The target is NADH-quinone oxidoreductase subunit NuoE: MKQTTTRQFEKICEILDRYERKPAKLIPILQAVQAEYRYLPKEALAYVATALGLSPSSVFGVATFYAHFALTPKGKYVVHVCDGTACHVKNSESLLAAIRKKLALKEGKNTTDDLLFTVETVSCLGACGLAPVMVVNEVVHGMMTPAKCDEVLDKILESEATQ

The starting design is this minibinder: PSEREREMVREKLEFFKELLEEYIRTGNEDLREILIQMAEMGINWFRFKGDEEAVRFFEAVLEFLQQ

This is the structural model for those sequences.
């Protein structure tokens, strides 16, 4: 199906109009754009900046200042690994490294190119008694080993391949 | 916190201060409203992270902006 900049921007125009195109409403506008698109595409930020008469760098800076704004799409499966003090004692760093290697994530990248996985660390998952812990979209996997990690991720990959 | 996380916080604070200086220079009321919203979020975030110095900074800025 063809995609055009005009079609993408129709939803953004509706959002801008909802807030009367007021530059003071930049943050609620960005929140609504993210709700519609699941993240803030650079093209959307540039369009909003032009429509509000704000510099693109200012809009980008505001978007990156706000912690819950996502400037890249997240993967379908979000893998959380605890990096809190208790989990360090139980080798959660080794688990994180195994996950990144399995998913072929280069340094500095947290989302696979096919947008299937995003890997994030969190300070506490509340399940330290089960450490090392990996949580995939709210499904808790405790007492992880590299072999169990491969097995869990392989099952997800197989499930996605048959869809 | 990691060194990369500390650098990101520093960069965000530098951006915020630059935007604040632009408001002070220009009196742009749209910037004032944006800065108020950013300061309110900064207070919530840094209180969650336990950084009381950053919280006091944003509270002082918010008070200045709302006078």
């Amino acid at each position: 199906m063809k995609q055009t900049t005009t079609r993408q921007f129709e939803k953004i125009c509706e959002i801008l109009d909802r807030y009367e195109r007021k530059p003071a409403k930049l943050i609620p506008i960005l929140q609504a754009v993210q709700a519609e698109y699941r993240y803030l595409p650079k093209e959307a930020l540039a369009y909003v900046a032009t429509a509000l008469g704000l510099s693109p760098s200012s809009v980008f800076g505001v978007a990156t200042f706000y912690a819950h704004f996502a400037l890249t799409p997240k993967g379908k499966y979000v893998v959380h690994v605890c990096d809190g003090t208790a989990c360090h004692v139980k080798n959660s760093e080794s688990l994180l490294a195994a996950i990144r290697k399995k998913l072929a994530l280069k340094e500095g990248k947290n989302t696979t190119d096919d947008l299937l996985f995003t890997v994030e660390t969190v300070s506490c998952l509340g399940a330290c008694g089960l450490a090392p812990v990996m949580v995939v979209n709210e499904v808790v996997h405790g007492m992880m080993t590299p072999a169990k990690c491969d097995e869990v991720l392989d099952k997800i990959l197989e499930s996605e391949a048959t869809q | 916190p990691s060194e990369r996380e500390r650098e990101m916080v520093r960069e965000k604070l530098e951006f915020f201060k630059e935007l604040l200086e632009e408001y002070i220079r220009t009196g742009n009321e749209d910037l004032r409203e944006i800065l108020i919203q950013m300061a309110e979020m900064g207070i919530n975030w840094f209180r969650f992270k336990g950084d009381e110095e950053a919280v006091r900074f944003f509270e002082a800025v918010l008070e200045f902006l709302q006078q």

All structures and binding outcomes described here are computed predictions, not measurements.

## Gly42Ala

Problem: Gly42, in the binder's second helix, makes no steady contact with the target. What does Gly42Ala do?

Solution: Computed binding goes up, and this mutant becomes the current lead. Ala42 and binder Met41 both gain contact with target Phe65, while binder Gln37 adds a backbone hydrogen bond to target Tyr66. The methyl probably fills a small gap and steadies the helix.

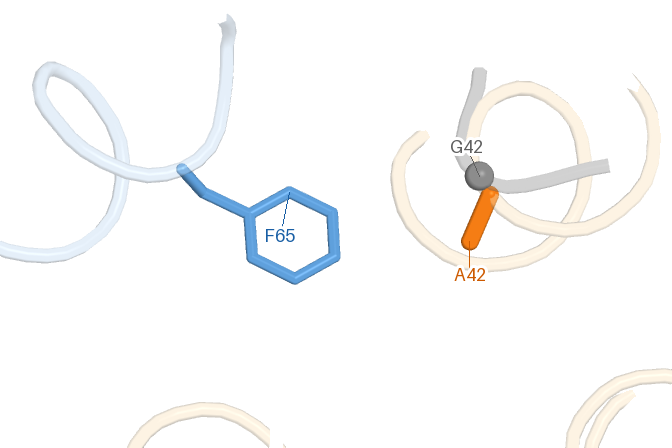
Gly42Ala beside target Phe65, with the old residue gray, the new one orange and the target blue. In every panel, a dashed line is a polar contact in that particular model; the text goes by what most predictions agree on, which may be fewer bonds.

## Phe15Tyr, Phe16Leu, Asp30Glu, Ile34Lys

Problem: Binder Phe15 rests on target Ser58, Gly61 and Val62, Phe16 on Phe65, Asp30 on Pro23 and Ala24, and Ile34 on Leu26. How do these four swaps fare?

Solution: They are predicted to destabilize the complex severely, leaving no reliable pose. Lysine's charge may suit target Leu26 poorly, but no swap is isolated here.

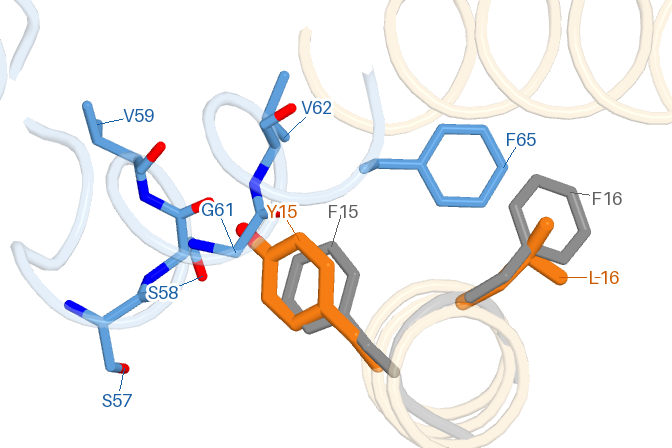
Phe15Tyr and Phe16Leu overlaid near target Ser58, Gly61, Val62 and Phe65.

## Phe15Leu, Glu22Ala, Ile34Phe, Gln37Ile

Problem: Besides binder Phe15 and Ile34, this mutant changes Glu22, which grazes target Ser58, and Gln37, which touches target Ile27 and makes backbone hydrogen bonds with Ala24 and Tyr66. What follows?

Solution: Computed binding drops sharply, and the binder cannot be placed with confidence. Isoleucine lacks glutamine's hydrogen-bonding amide, one possible cause among several.

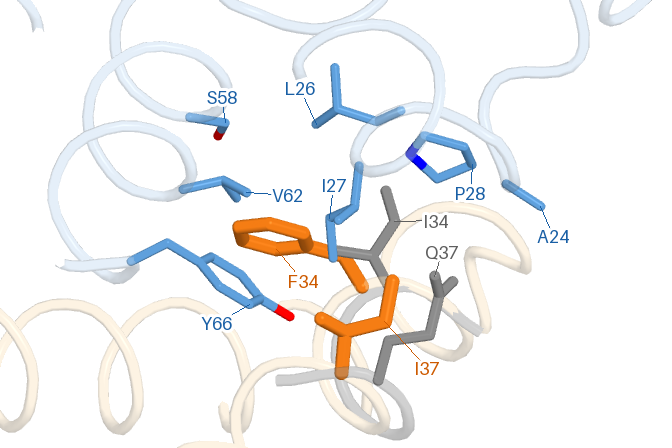
Ile34Phe and Gln37Ile overlaid near target Ala24, Leu26 and Ile27.

## Asp30Glu

Problem: Binder Asp30 lies against the target loop at Pro23 and Ala24. What happens when Asp30Glu alone lengthens it?

Solution: Computed binding goes far down, with no dependable pose. The charge is unchanged, so length or geometry likely matters. This swap could by itself account for the earlier four-swap loss that included it.

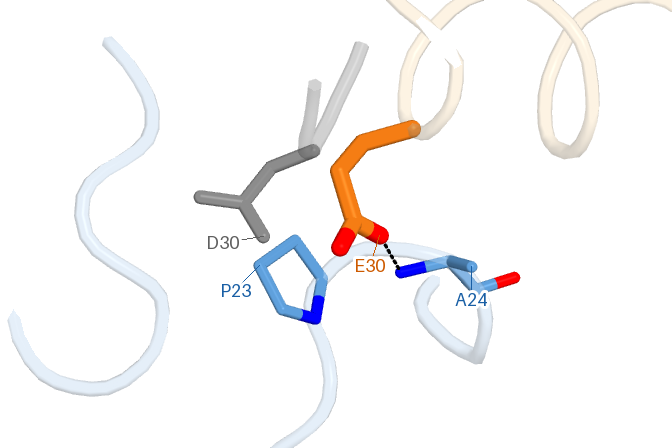
Asp30Glu beside target Pro23 and Ala24.

## Lys12Leu, Leu19Ile, Leu31Ala, Ile34Arg

Problem: Binder Lys12 contacts target Phe65, Leu19 brushes Ser58 and Val62, Leu31 has no steady target partner, and Ile34 meets Leu26. What do these swaps bring?

Solution: The complex is predicted to be much less stable, and its arrangement is uncertain. Arg34 would bring charge to a nonpolar contact and Ala31 might loosen the binder's fold, though neither is tested alone.

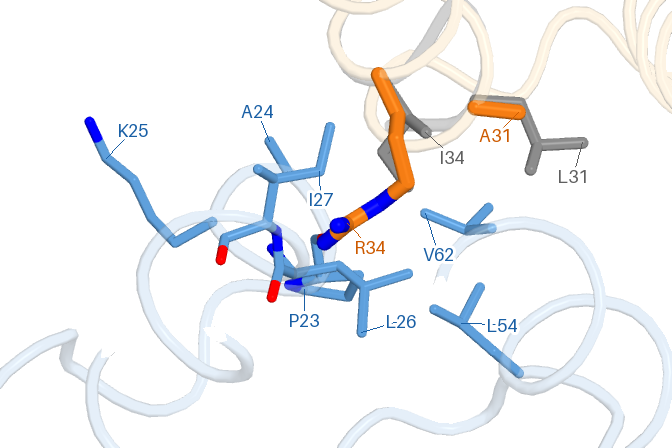
Ile34Arg and Leu31Ala overlaid near target Ala24, Leu26 and Leu54.

## Ala42Val

Problem: The binder's Ala42 sits against target Phe65. How does the larger side chain of Ala42Val fare?

Solution: Computed binding falls steeply, and no convincing pose emerges. With alanine ahead of both glycine and valine, the space probably fits just a methyl. Valine is also less comfortable in helices.

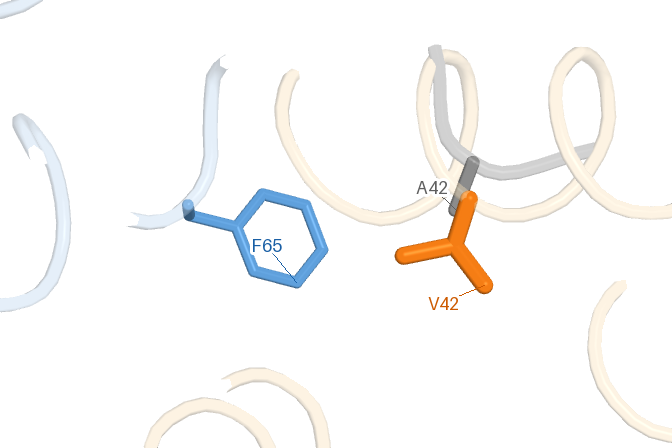
Ala42Val overlaid beside target Phe65.

## Asp30Val

Problem: What if Asp30Val puts a nonpolar binder side chain against target Pro23 and Ala24?

Solution: The swap is predicted to destabilize the complex greatly, and the docking becomes unreliable. Since glutamate also fares badly, the position seems to need aspartate's combination of short reach and polarity, perhaps to support the start of the helix.

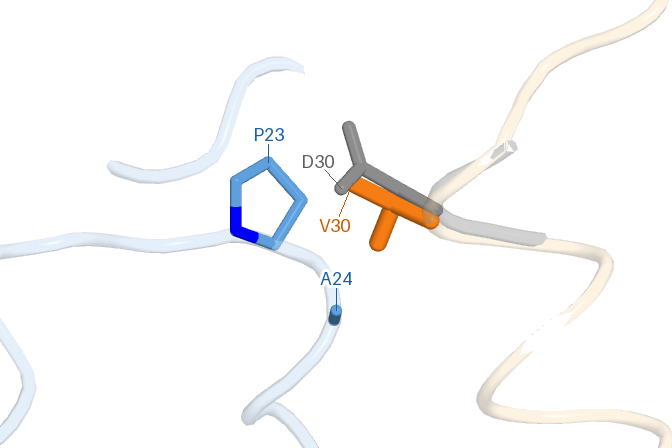
Asp30Val overlaid beside target Pro23 and Ala24.

## Lys12Leu, Leu31Asn, Ile34Lys, Ala42Ser

Problem: Binder Lys12 and Ala42 touch target Phe65, Ile34 touches Leu26, and Leu31 has no lasting target contact. What comes of this mostly polar set?

Solution: Computed binding plunges, without a trustworthy pose. Losing several nonpolar side chains may weaken both fold and interface, but the swaps cannot be separated.

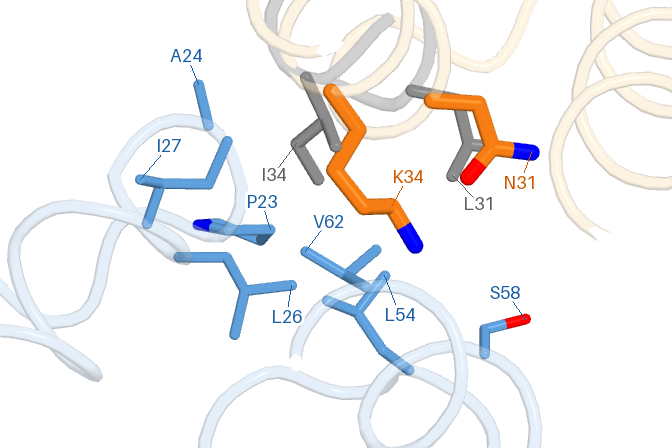
Ile34Lys and Leu31Asn overlaid near target Ala24, Leu26 and Leu54.

## Lys12Gly

Problem: Lys12, in the binder's first helix, leans on target Phe65. What does removing its side chain with Lys12Gly do?

Solution: It is predicted to stabilize the complex, and the current lead now carries Gly12 and Ala42. Gly12 only skims target Phe65 and Phe69, but the pose shifts: binder Met8 reaches target His68, Val9 reaches Phe69, and Ile34 reaches Val62.

In exchange, binder Gln37 loses its bond to target Tyr66, Met38 leaves Val62, and Ala42 eases off Phe65. The long lysine may have been keeping the first helix from settling against the target.

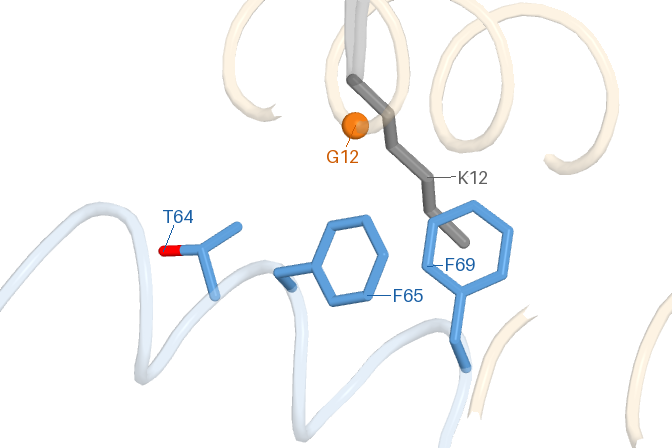
Lys12Gly near target Thr64, Phe65 and Phe69.

## Phe46Tyr

Problem: Binder Phe46 meets the ring of target Phe69. What is the effect of adding a hydroxyl with Phe46Tyr?

Solution: Computed binding goes down a long way. Tyr46 still touches target Phe69. Binder Val9 moves from Phe69 to target His68, displacing Met8, while binder Leu13 and Phe48 gain target Phe69 and Pro73, respectively. These contacts do not explain the loss, though a poorly accommodated hydroxyl might.

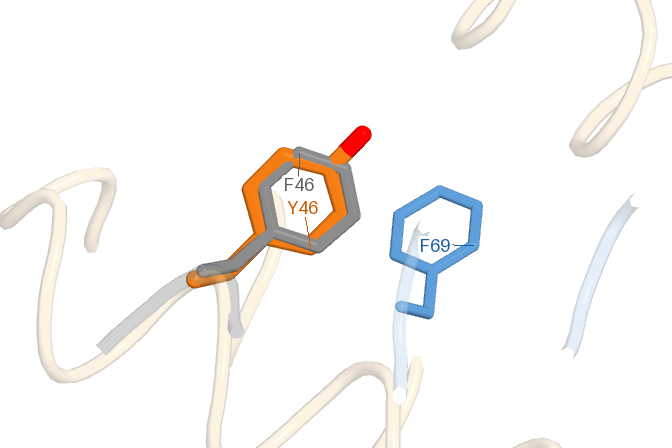
Phe46Tyr beside target Phe69, with the earlier binder overlaid on the new pose.

## Leu13Val, Leu19Tyr, Met41Ile, Trp45Tyr

Problem: Binder Leu13 has no steady target contact, and Leu19 brushes target Ser58 and Val62. Met41 spans target Ile27, Phe65, Tyr66, Phe69 and Ala70, while Trp45 touches Phe69 and hydrogen-bonds to the His68 backbone. How do the four swaps fare together?

Solution: Computed binding rises, and all four join the current lead. Tyr19 now packs against target Ser58 and Val62, Val13 grazes Phe69, and binder Met38 regains Val62. Ile41 keeps methionine's partners except Phe65. Tyr45 gives up the hydrogen bond but keeps target Phe69 and adds Leu71. Broader nonpolar packing plausibly outweighs the lost bond, though no single swap can take the credit.

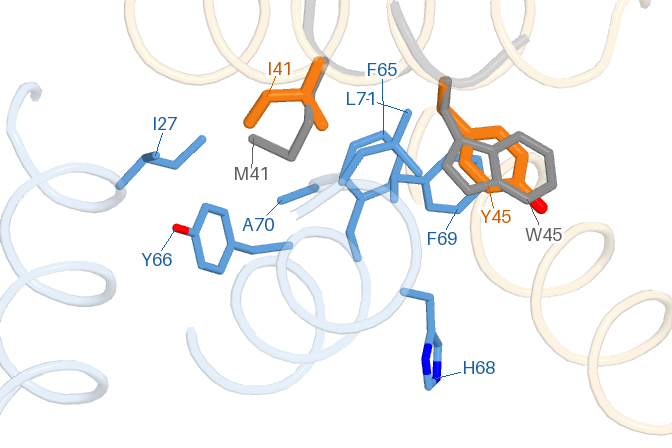
Met41Ile and Trp45Tyr among target Ile27, Tyr66, His68, Phe69 and Leu71.

## Phe15His, Phe16Met, Glu22Asp, Gln37Leu

Problem: Binder Phe15 covers target Gly61 and Val62, Phe16 meets Phe65, and Glu22 skims Ser58. Gln37 touches target Ile27 and bonds to the Ala24 backbone. What do these replacements do?

Solution: They are predicted to destabilize the complex heavily, leaving the binder's position unresolved. Losing both phenyl rings and the glutamine amide could each contribute.

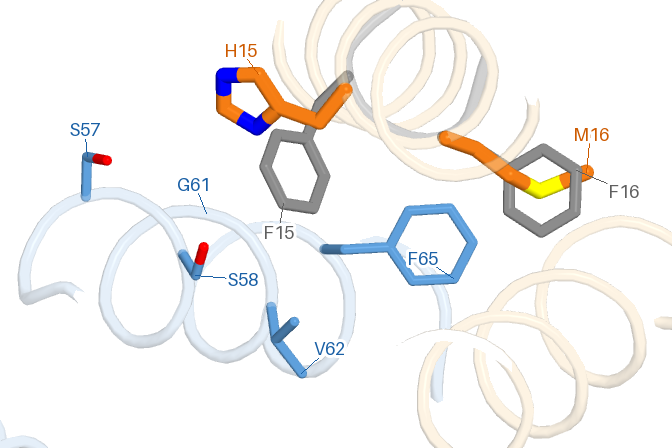
Phe15His and Phe16Met overlaid near target Gly61, Val62 and Phe65.

## Gln37Ile, Ile41Ala, Ala42Pro, Phe48Met

Problem: Binder Gln37 bonds to target Ala24, Ile41 contacts Ile27, Tyr66, Phe69 and Ala70, Ala42 grazes Phe65 and Phe69, and Phe48 touches Leu71. How does the second helix respond to these swaps?

Solution: Computed binding collapses, and no credible pose remains. Proline may disrupt the helix, Ala41 may leave a cavity, and Ile37 cannot make the side-chain hydrogen bond.

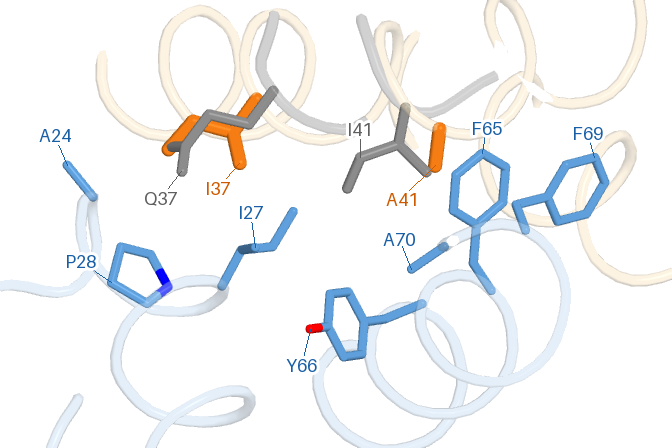
Ile41Ala and Gln37Ile overlaid near target Ala24, Ile27, Tyr66 and Phe69.

## Phe15Ile

Problem: Binder Phe15 lies over target Gly61 and Val62. What does the branched side chain of Phe15Ile do there?

Solution: Computed binding is much lower. Ile15 touches target Ser58 and Gly61 but not Val62, which also loses contact with binder Ile34 and Met38. A flat ring probably suits the shallow surface at glycine and holds the packing around Val62 together.

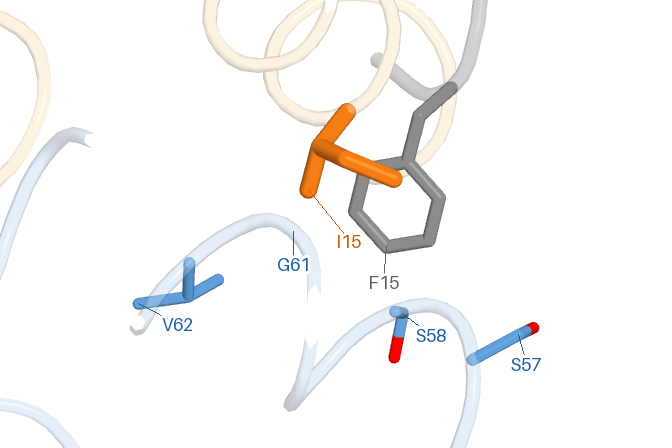
Phe15Ile beside target Ser58, Gly61 and Val62.

## Phe15Trp, Tyr19Leu, Glu22Leu, Asp30Glu

Problem: Binder Phe15, Tyr19 and Glu22 face the target helix around Ser58, Gly61 and Val62, and Asp30 meets target Pro23 and Ala24. What results from swapping all four?

Solution: The prediction is a far less stable complex with no well-supported pose. Asp30Glu was already damaging alone, so this says little about tryptophan or the leucines.

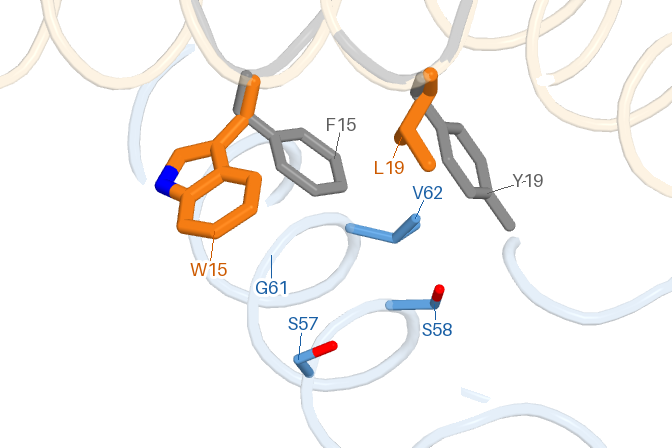
Phe15Trp and Tyr19Leu overlaid near target Ser58, Gly61 and Val62.

## Val9Leu, Phe16Tyr, Glu22Ser, Ile41Leu

Problem: Binder Val9 touches target Phe69, Phe16 touches Phe65, Glu22 brushes Ser58, and Ile41 bridges Ile27, Tyr66, Phe69 and Ala70. How do these swaps play out?

Solution: Computed binding goes down. Leu9 and Tyr16 keep their partners, but Ser22 makes no steady contact, Leu41 misses target Phe69, and binder Tyr45 loses target Leu71. Leucine's different branching at 41 may loosen this region, though it is not isolated.

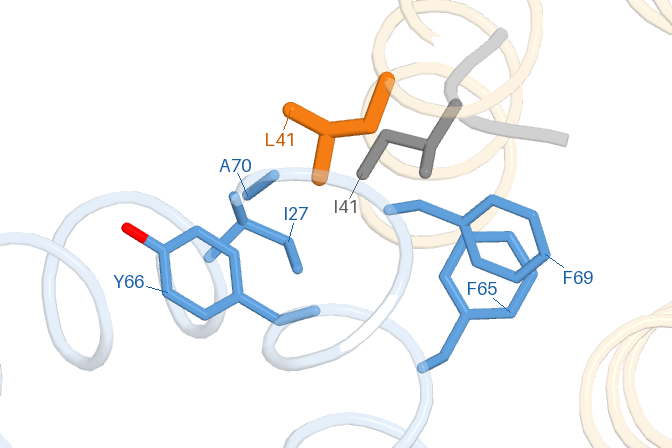
Ile41Leu among target Ile27, Tyr66, Phe69 and Ala70.

## Val9Leu, Val13Ala, Tyr19Phe, Met38Arg

Problem: Binder Val9 contacts target Phe69 and Val13 skims it, Tyr19 meets Ser58 and Val62, and Met38 rests on Val62 and Phe65. What does this combination do?

Solution: It is predicted to destabilize the complex badly, and the pose is left in doubt. Arg38 is the likeliest cause, since it would put a charge against nonpolar target residues.

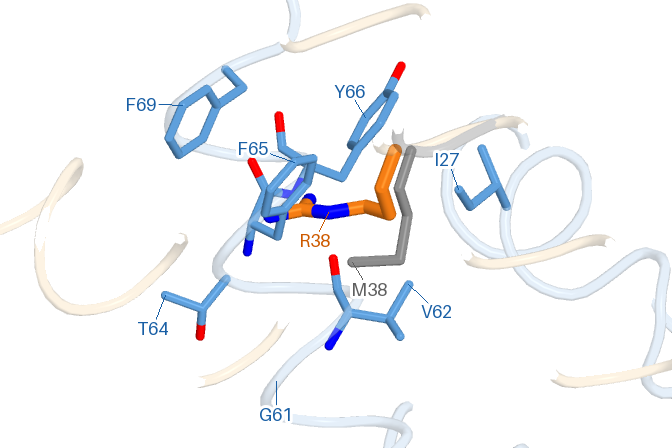
Met38Arg overlaid near target Val62, Phe65 and Tyr66.

## Val9Leu

Problem: Binder Val9 sits against target Phe69. What does Val9Leu do by itself?

Solution: Computed binding is essentially unchanged, and the current lead keeps valine. Leu9 also touches target Phe69, so either side chain seems adequate. The losses in the two preceding mutants probably came from their other swaps.

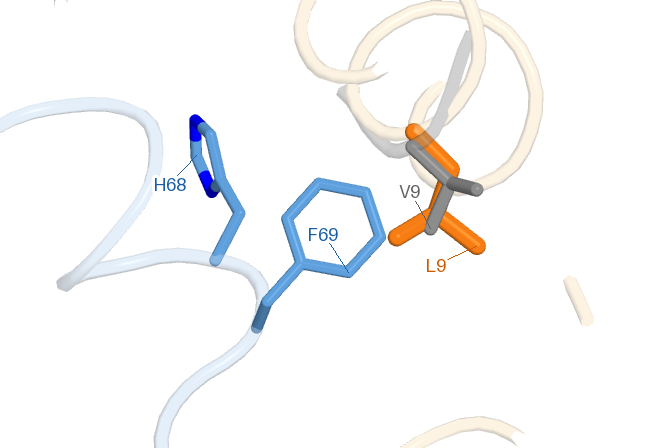
Val9Leu near target His68 and Phe69, with the earlier binder overlaid on the new pose.

## Ile41Val

Problem: Binder Ile41 links target Ile27 with Tyr66, Phe69 and Ala70. What happens when Ile41Val removes one carbon?

Solution: Computed binding drops substantially. Val41 keeps target Tyr66, Phe69 and Ala70 but loses Ile27, suggesting that the position needs enough reach to span both target segments.

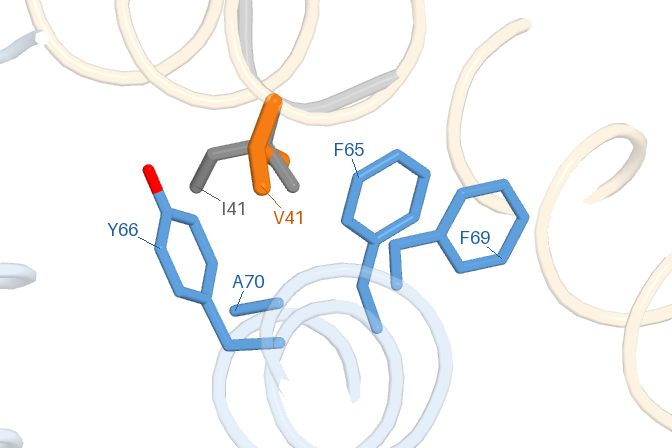
Ile41Val near target Tyr66, Phe69 and Ala70, with the earlier binder overlaid on the new pose.

## What NuoE wants from a binder

The best design carries Lys12Gly, Leu13Val, Leu19Tyr, Met41Ile, Gly42Ala and Trp45Tyr. It has a confidently modelled interface and is predicted to bind far better than the starting design.

Its sequence is: PSEREREMVREGVEFFKEYLEEYIRTGNEDLREILIQMAEIAINYFRFKGDEEAVRFFEAVLEFLQQ

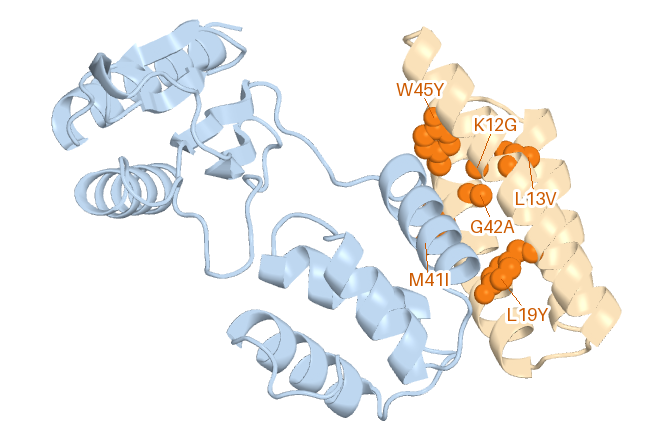
The final complex, with the target pale blue, the binder pale orange and side chains changed from the start as orange spheres.

The predictions favor closely fitted, mostly nonpolar packing along the target's Ser58 to Leu71 stretch. On the binder's first helix, that means aromatic rings: Phe15 over target Gly61 and Val62, Phe16 against Phe65, and Tyr19 on Ser58 and Val62. Binder Met8 meets target His68, and valine or leucine at 9 meets Phe69. Small residues are favored nearby, with glycine at 12 and alanine at 42.

On the second helix, binder Ile34 and Met38 enclose target Val62, and Ile41 reaches from Ile27 to Phe69. Binder Tyr45, Phe46 and Phe48 cover target Phe69 and Leu71. At the target's Pro23 and Ala24 loop, the models favor the short, polar Asp30 and retain Gln37 for its backbone hydrogen bond.

Single swaps argue against isoleucine at binder position 15, glutamate or valine at 30, valine at 41 or 42, and tyrosine at 46. Charges at 34 or 38, nonpolar replacements at 37 and proline at 42 also look unfavorable in the predictions, although that evidence comes only from combined swaps.